Researcher: The target is 2,3-diphosphoglycerate-dependent phosphoglycerate mutase from Candidatus Aerophobetes.

Target sequence: MSTQEGKLKRIILVRHGETNWNRENRIQGGVDIPLNERGKEQARDIALRLTHTVIRYIYSSRLSRALETAIEIAKLHKLEVLTDSRLDELRQGKWEGMKVSEVRRLYRDLYLKWEEDPTSVTPPGGESVREAFQRARDFWTENILPREGTGVIVAHKVINALIKLVLKNDSRLNLLWGKLPENAQIEKFSL

Starting binder: MLFKYTKEEIKELARLAEEDPEEFKKLYKKLEKKKNKGRFFDPSESYFKTMMKYFKYLAKLLK

Predicted starting complex, target first:
């Protein structure tokens, strides 16, 4: 194959803006918490920062906080937002709605193992990191690999970190905690 | 592959978002059931509010 410059593929990962549960340090998981006022400002700021980028498609989690963020971007590019549930945040079951401090107190030993190695624990009633990695890989293979141009993916803290492992072809899931984005963070990758 | 909903579906959902939110929810769920082979998703009120705003945006985009 000759190397050619004409098919540059780029992915922009965006973590949704702030919610009240972010401010309260509460685990959200699959619970559908919307952006707070600061989060809405962050979403508009993200959209403005991407104004001059040529974006060909936008994928988003189905959860409101991600979808609201994606819609702000889409408006400036006159695009649809394509939703996919495989971009939803890691489900954390019984921990959802609890402050992290409460989980540390009430699930002490389990949460300590979780913090040491995310592959060693599945949150009770939740989803393993391995399961979430698989759905991120499936999404990527089905929806991202066949496309050309620059795409935007708007999702969440843990799932975006997993997508970064997928795009780097790295299956070392024990490194996940070092890959977490901040609220409203924009990360750009050339493929 | 970028168009999940037809122009007709977008127009009708946008109209219902303004005129009859309960019918919006019924139609939206029906369309999502047909189009989505994914996992069960139990939409929150926040999700429906977001989708109503989104379909109004899509309808403007079609003009």
């Amino acid at each position: 194959m000759s190397t050619q410059e004409g098919k540059l593929k780029r992915i922009i990962l965006v973590r949704h803006g702030e919610t009240n549960w972010n401010r309260e340090n509460r685990i959200q998981g699959g619970v559908d918490i919307p952006l707070n006022e600061r989060g809405k400002e962050q979403a508009r700021d993200i959209a403005l920062r991407l104004t001059h980028t040529v974006i060909r498609y936008i994928y988003s989690s189905r959860l409101s906080r991600a979808l609201e963020t994606a819609i702000e971007i889409a408006k400036l590019h006159k695009l649809e937002v394509l939703t996919d549930s495989r971009l939803d945040e890691l489900r954390q079951g019984k921990w959802e709605g609890m402050k992290v401090s409460e989980v540390r107190r009430l699930y002490r030993d389990l949460y300590l193992k979780w913090e040491e190695d995310p592959t060693s624990v599945t949150p009770p009633g939740g989803e393993s990191v391995r399961e979430a990695f698989q759905r991120a890989r499936d999404f990527w293979t089905e929806n991202i690999l066949p496309r050309e141009g620059t795409g935007v993916i708007v999702a969440h803290k843990v799932i975006n970190a997993l997508i970064k492992l997928v795009l780097k072809n790295d299956s070392r899931l024990n490194l996940l905690w070092g890959k977490l984005p901040e609220n409203a963070q924009i990360e750009k990758f050339s493929l | 592959m970028l168009f999940k909903y037809t122009k007709e579906e977008i127009k009708e959902l946008a109209r219902l978002a303004e005129e009859d939110p309960e019918e919006f929810k019924k139609l939206y769920k029906k369309l999502e059931k047909k189009k989505n082979k994914g996992r069960f998703f139990d939409p929150s009120e926040s999700y429906f509010k977001t989708m109503m705003k989104y379909f109004k945006y899509l309808a403007k985009l079609l003009k």

Modeller: All structures and binding outcomes here are computer predictions, not measurements.

Researcher: Tell me what S44→K does to predicted affinity.

Modeller: Lowers it. This loop serine sits against the target's D32 and hydrogen-bonds to it. Lysine offers a complementary charge, but the mutant cannot be placed reliably, so its length may be the problem. The starting binder remains the template.

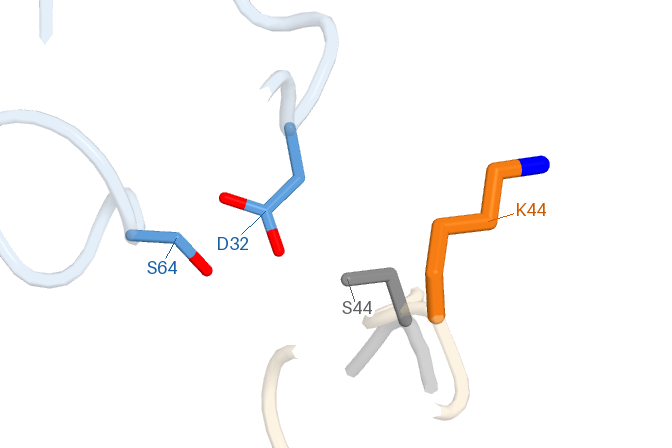
S44→K near target D32 and S64, with the old side chain gray, the new one orange and target residues blue. Here and below, any dashes link polar atoms that lie close in one sampled model; the discussion ignores those that don't recur across predictions.

Researcher: Would Y47→F, in helix 3, tighten or loosen the modelled grip?

Modeller: Loosen it. The ring still meets target R62 and adds L67, but the backbone hydrogen bond to target D32 goes, as does the bond from binder T50 to target E68. The site may prefer a ring with a polar group.

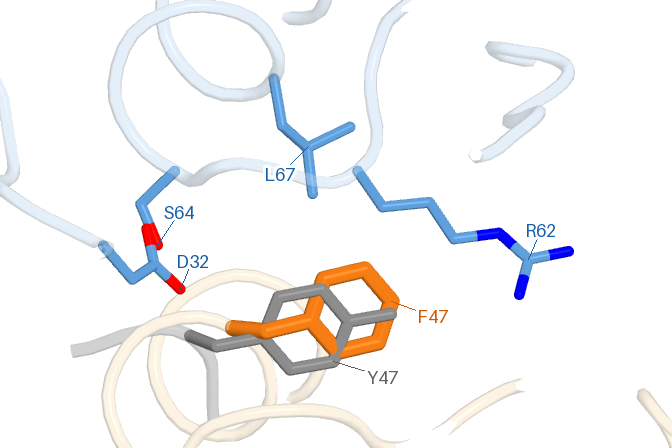
Y47→F with target D32, R62, S64 and L67.

Researcher: Does the mutant with M1→Q, L2→R and I10→N enhance predicted binding?

Modeller: No, it reduces it, and no dependable pose emerges. The first two residues only graze the target, and I10, in helix 1, makes no lasting contact. Losing hydrophobic side chains might unsettle the binder, but no single edit can be blamed.

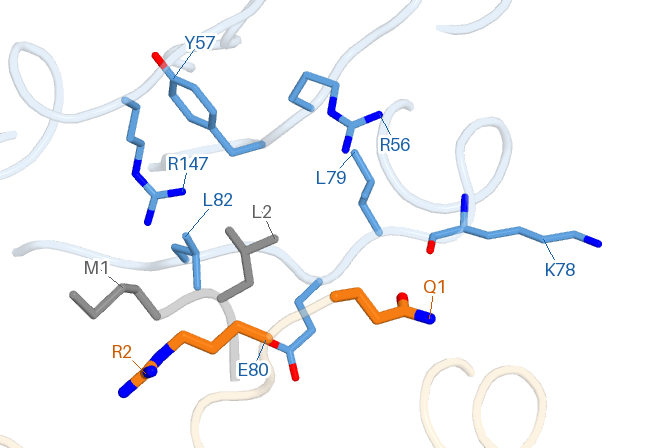
M1→Q and L2→R laid onto the template's pose, near target E80, L82 and R147.

Researcher: What does L61→A do to computed affinity?

Modeller: Lowers it. Near the end of helix 3, leucine lies against the target's K78. With alanine the pose becomes uncertain, perhaps because a methyl cannot reach lysine's hydrocarbon stem.

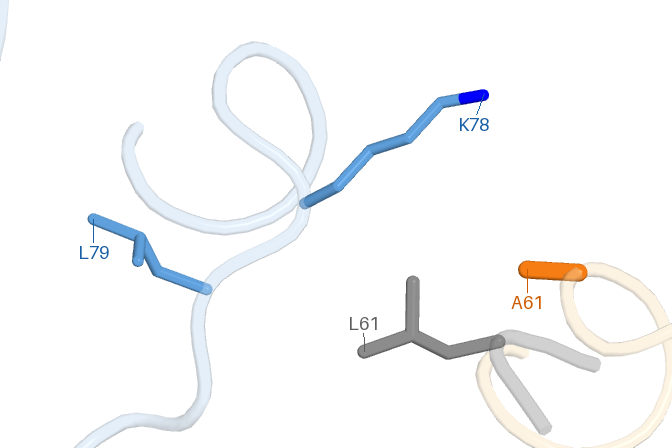
L61→A beside target K78 and L79.

Researcher: Would L2→A with F40→P tighten or loosen the predicted hold?

Modeller: Tighten it, giving a new template. Position 2 skims target E80 either way. F40 has no stable contact, whereas P40's backbone hydrogen-bonds to target R62, which binder Y47 stops touching. Proline may brace the loop, though neither edit is tested alone.

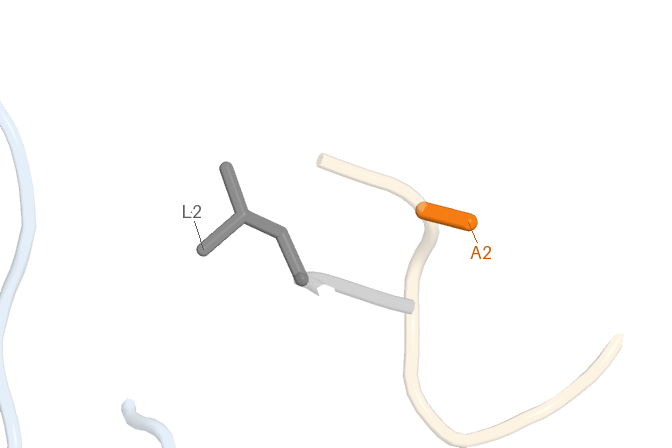
L2→A, with the old binder laid onto the new pose and no target residue close enough to draw.

Researcher: Does T50→L improve modelled binding?

Modeller: No, it is about the same, so T50 stays. In helix 3, threonine touches the target's L67 and E68, and leucine extends to S64 and I71. Binder Y47 loses its backbone hydrogen bond to S64, possibly offsetting the wider contact.

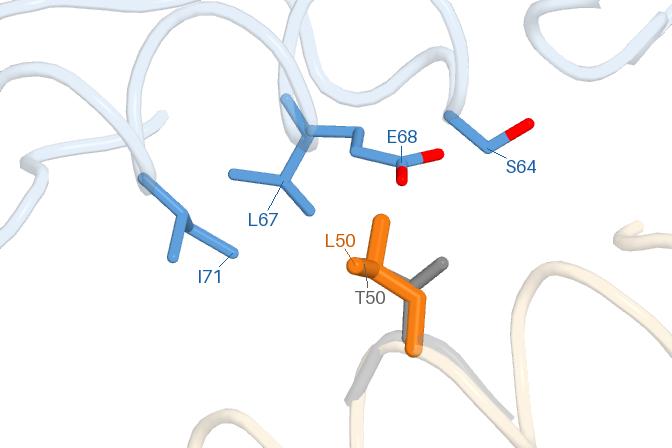
T50→L with target S64, L67, E68 and I71.

Researcher: Tell me how Y47→H affects predicted affinity.

Modeller: Raises it, and this becomes the template. Tyrosine touches target L67 and bonds to S64 through its backbone. Histidine bonds to S64 with its side chain, while binder N36 and R39 gain contacts with target R62 and S85, respectively. A compact polar ring seems to suit this spot.

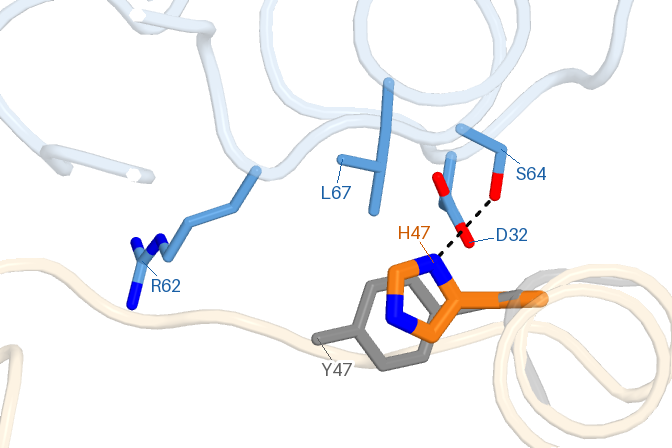
Y47→H with target D32, R62, S64 and L67.

Researcher: Would K4→V plus F41→Y strengthen or weaken the computed grip?

Modeller: Weaken it. Both are loop positions. K4 hydrogen-bonds to target E80 and T83, whereas valine only rests against L82. F41 contacts target D32, R62 and L63, and tyrosine keeps just R62. Either loss could matter.

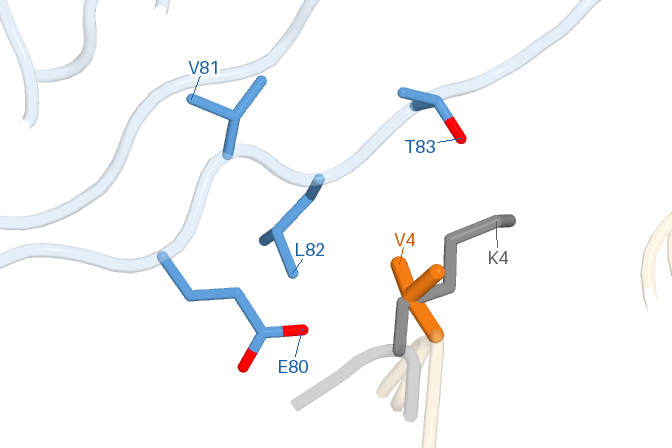
K4→V beside target E80, V81, L82 and T83.

Researcher: Does R39→E enhance predicted binding?

Modeller: No, it reduces it sharply. This loop arginine forms a salt bridge with target E127 and hydrogen bonds with R62 and S85. The nearby target arginines, R62, R91 and R135, might seem to invite glutamate, yet it makes no steady contact. Arginine's reach and bonding apparently outweigh the repulsion.

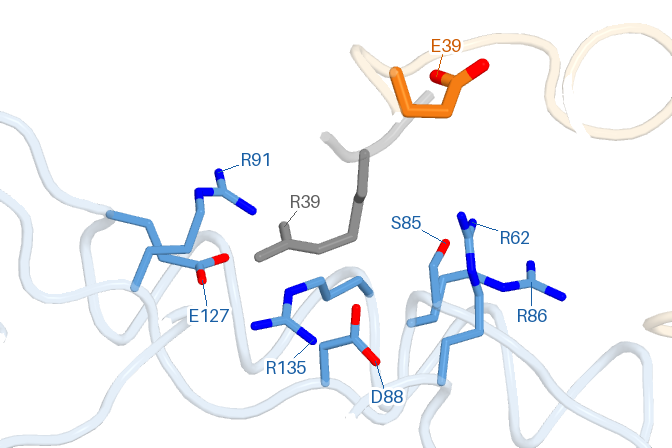
R39→E with target R62, S85, R91, E127 and R135.

Researcher: What does A2→T do to modelled affinity?

Modeller: Raises it, so T2 joins the template. Alanine only brushes target L82. Threonine settles against it and hydrogen-bonds to target R147, plausibly because it offers both a methyl and a hydroxyl.

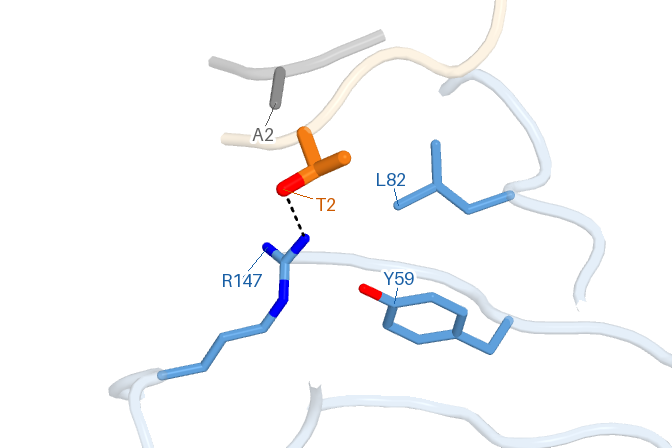
A2→T near target Y59, L82 and R147.

Researcher: Would T50→L with K60→E tighten or loosen the predicted grip?

Modeller: Neither, likely, and the template stands. Leucine trades threonine's hydrogen bond to target E68 for contact with L67, E68 and I71. Position 60, in helix 3, stays clear of the target. Binder T2 shifts from target L82 and R147 to Y59 and D84.

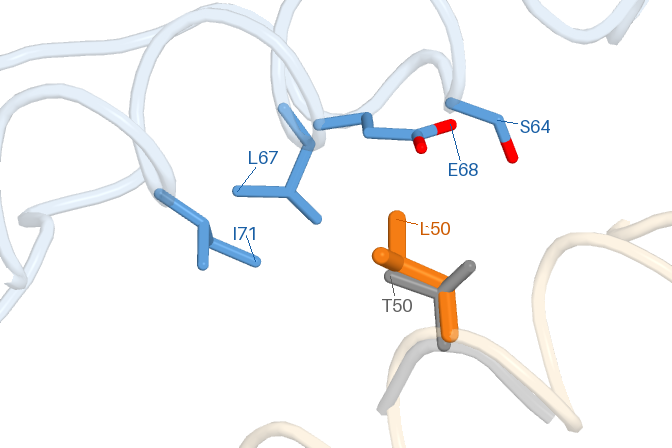
T50→L with target S64, L67, E68 and I71.

Researcher: Does combining T2→L, F3→L and Y54→N enhance computed binding?

Modeller: No, it falls a long way. L2 touches target Y57, L82 and R147 but loses the hydrogen bond, and position 3 still meets target E80. In helix 3, Y54 covers target I71 and V81 and bonds to V81's backbone, while asparagine retains only I71. Losing that ring is a plausible cause, but it is not isolated.

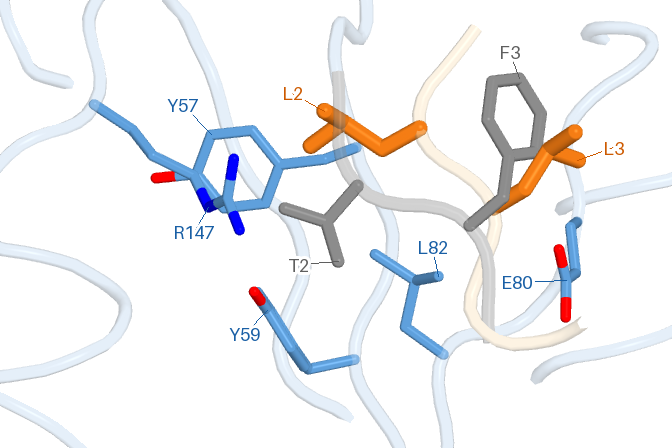
T2→L and F3→L near target Y57, E80, L82 and R147.

Researcher: Tell me what F41→V does to predicted affinity.

Modeller: Lowers it greatly. Phenylalanine lies against the target's R62 and L63, whereas valine scarcely reaches R62. A short branched side chain probably cannot replace that broad, flat surface.

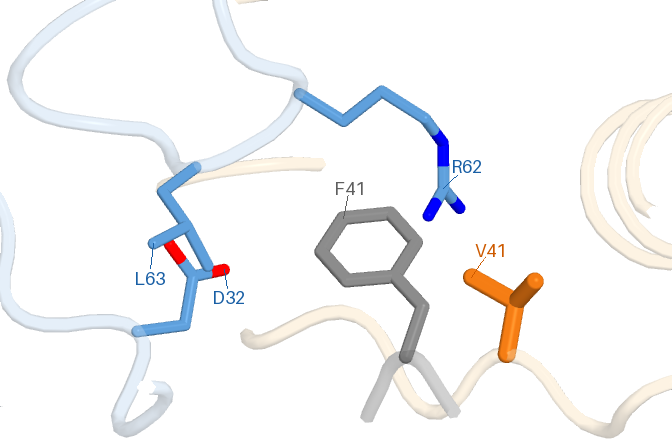
F41→V with target D32, R62 and L63.

Researcher: Would F3→I, T50→L and K53→E together tighten or loosen the modelled hold?

Modeller: Tighten it, and all three enter the template. Position 3 exchanges contact with target E80 for a backbone-to-backbone hydrogen bond with T83. L50 again spans target L67, E68 and I71, and position 53, in helix 3, has no stable contact either way. Binder T2 again moves to target Y59 and D84. That shift and L50 both appear earlier without a gain, so the backbone pairing may matter, though credit belongs to the combination.

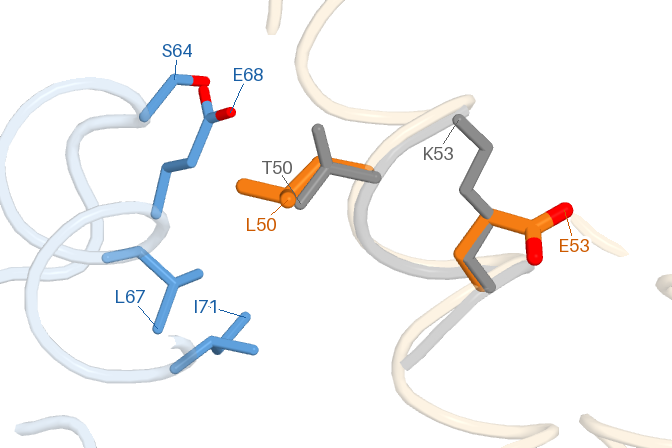
T50→L and K53→E with target S64, L67, E68 and I71.

Researcher: Does F41→Y alone enhance predicted binding?

Modeller: No, it reduces it. Tyrosine keeps the contacts with target R62 and L63 and adds hydrogen bonds to target D32 and R62's backbone. The binder's E32 loses its salt bridge to R62, but the contacts do not clearly explain the drop.

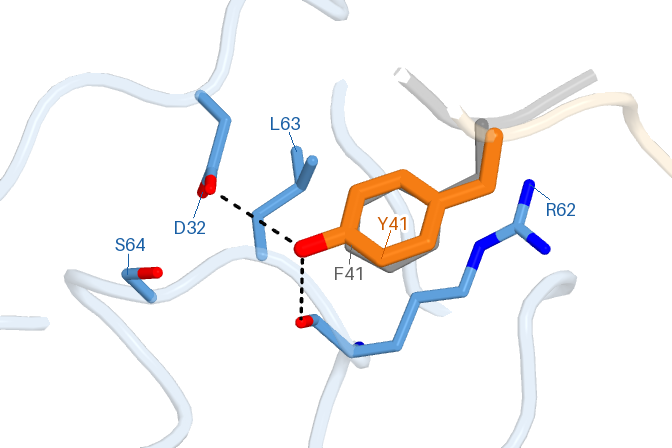
F41→Y with target D32, R62, L63 and S64.

Researcher: How does L50→N affect computed affinity?

Modeller: Lowers it. Asparagine hydrogen-bonds to target E68 but gives up leucine's contacts with L67 and I71. Threonine can also bond to E68 and fares about as well as leucine, so some nonpolar surface may be what counts.

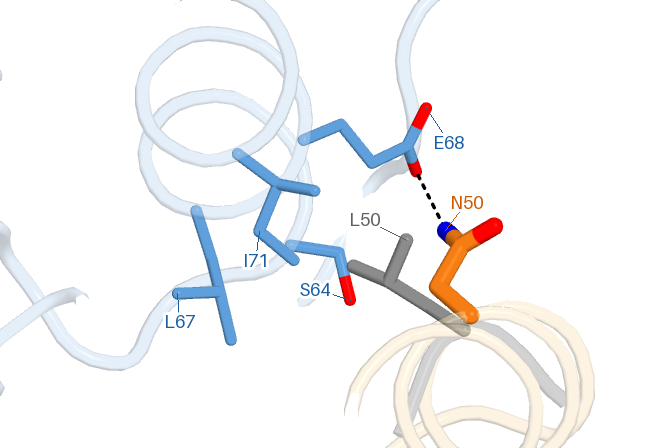
L50→N with target S64, L67, E68 and I71.

Researcher: Would E32→Q, in binder helix 2, tighten or loosen the predicted grip?

Modeller: Neither, likely, so E32 stays. The neutral amide loses the salt bridge to target R62, while binder N36 switches its hydrogen bond from target S85 to R62. That may compensate, or the bridge may contribute little.

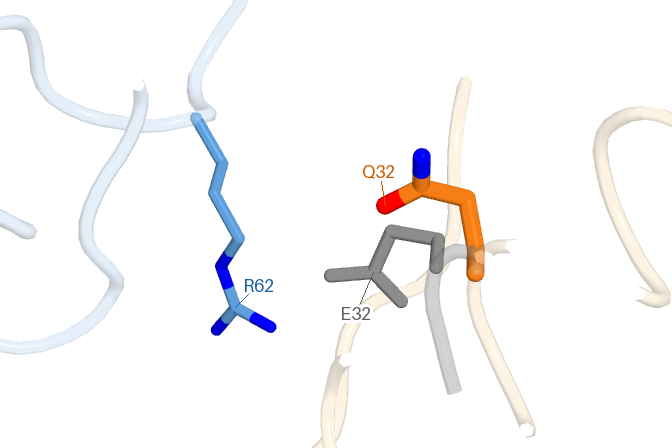
E32→Q beside target R62.

Researcher: Does F41→D improve modelled binding?

Modeller: No, it reduces it. Aspartate could in principle pair with target R62, but it makes no lasting contact, and the ring's cover over R62 and L63 is gone. Opposite charge seems a poor substitute for fit.

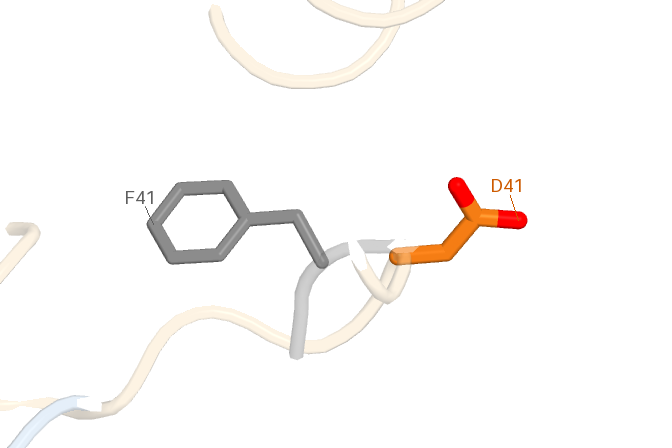
F41→D, with the old binder laid onto the new pose and no target residue close enough to draw.

Researcher: Which design is best overall?

Modeller: The template carrying L2→T, F3→I, F40→P, Y47→H, T50→L and K53→E. It is predicted to bind far better than the start, with a confidently modelled interface.

Final binder: MTIKYTKEEIKELARLAEEDPEEFKKLYKKLEKKKNKGRPFDPSESHFKLMMEYFKYLAKLLK

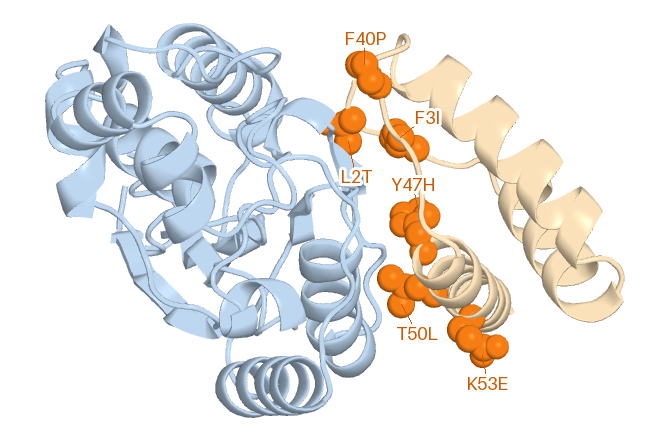
The final complex, with the target pale blue, the binder pale orange and side chains that differ from the start as orange spheres.

Researcher: What does this target want from a binder?

Modeller: In the central loop, the predictions favor arginine at 39 reaching target E127 and S85, phenylalanine at 41 against R62 and L63, and a small hydrogen-bonding serine at 44 beside D32. Along helix 3, they favor histidine at 47 for target S64, leucine or threonine at 50 by L67 and E68, and leucine at 61 against K78. The best design also keeps tyrosines at 54, by target I71 and V81, and 57, by K75. At the N-terminus, threonine at 2 supplies hydrogen bonds. I3 and P40 bond through their backbones, though each is supported only in combination.

The predictions argue against shrinking F41 or L61, adding a hydroxyl at 41, or putting phenylalanine at 47 or asparagine at 50. They also disfavor choosing residues just to oppose a nearby target charge, as with E39, D41 and K44.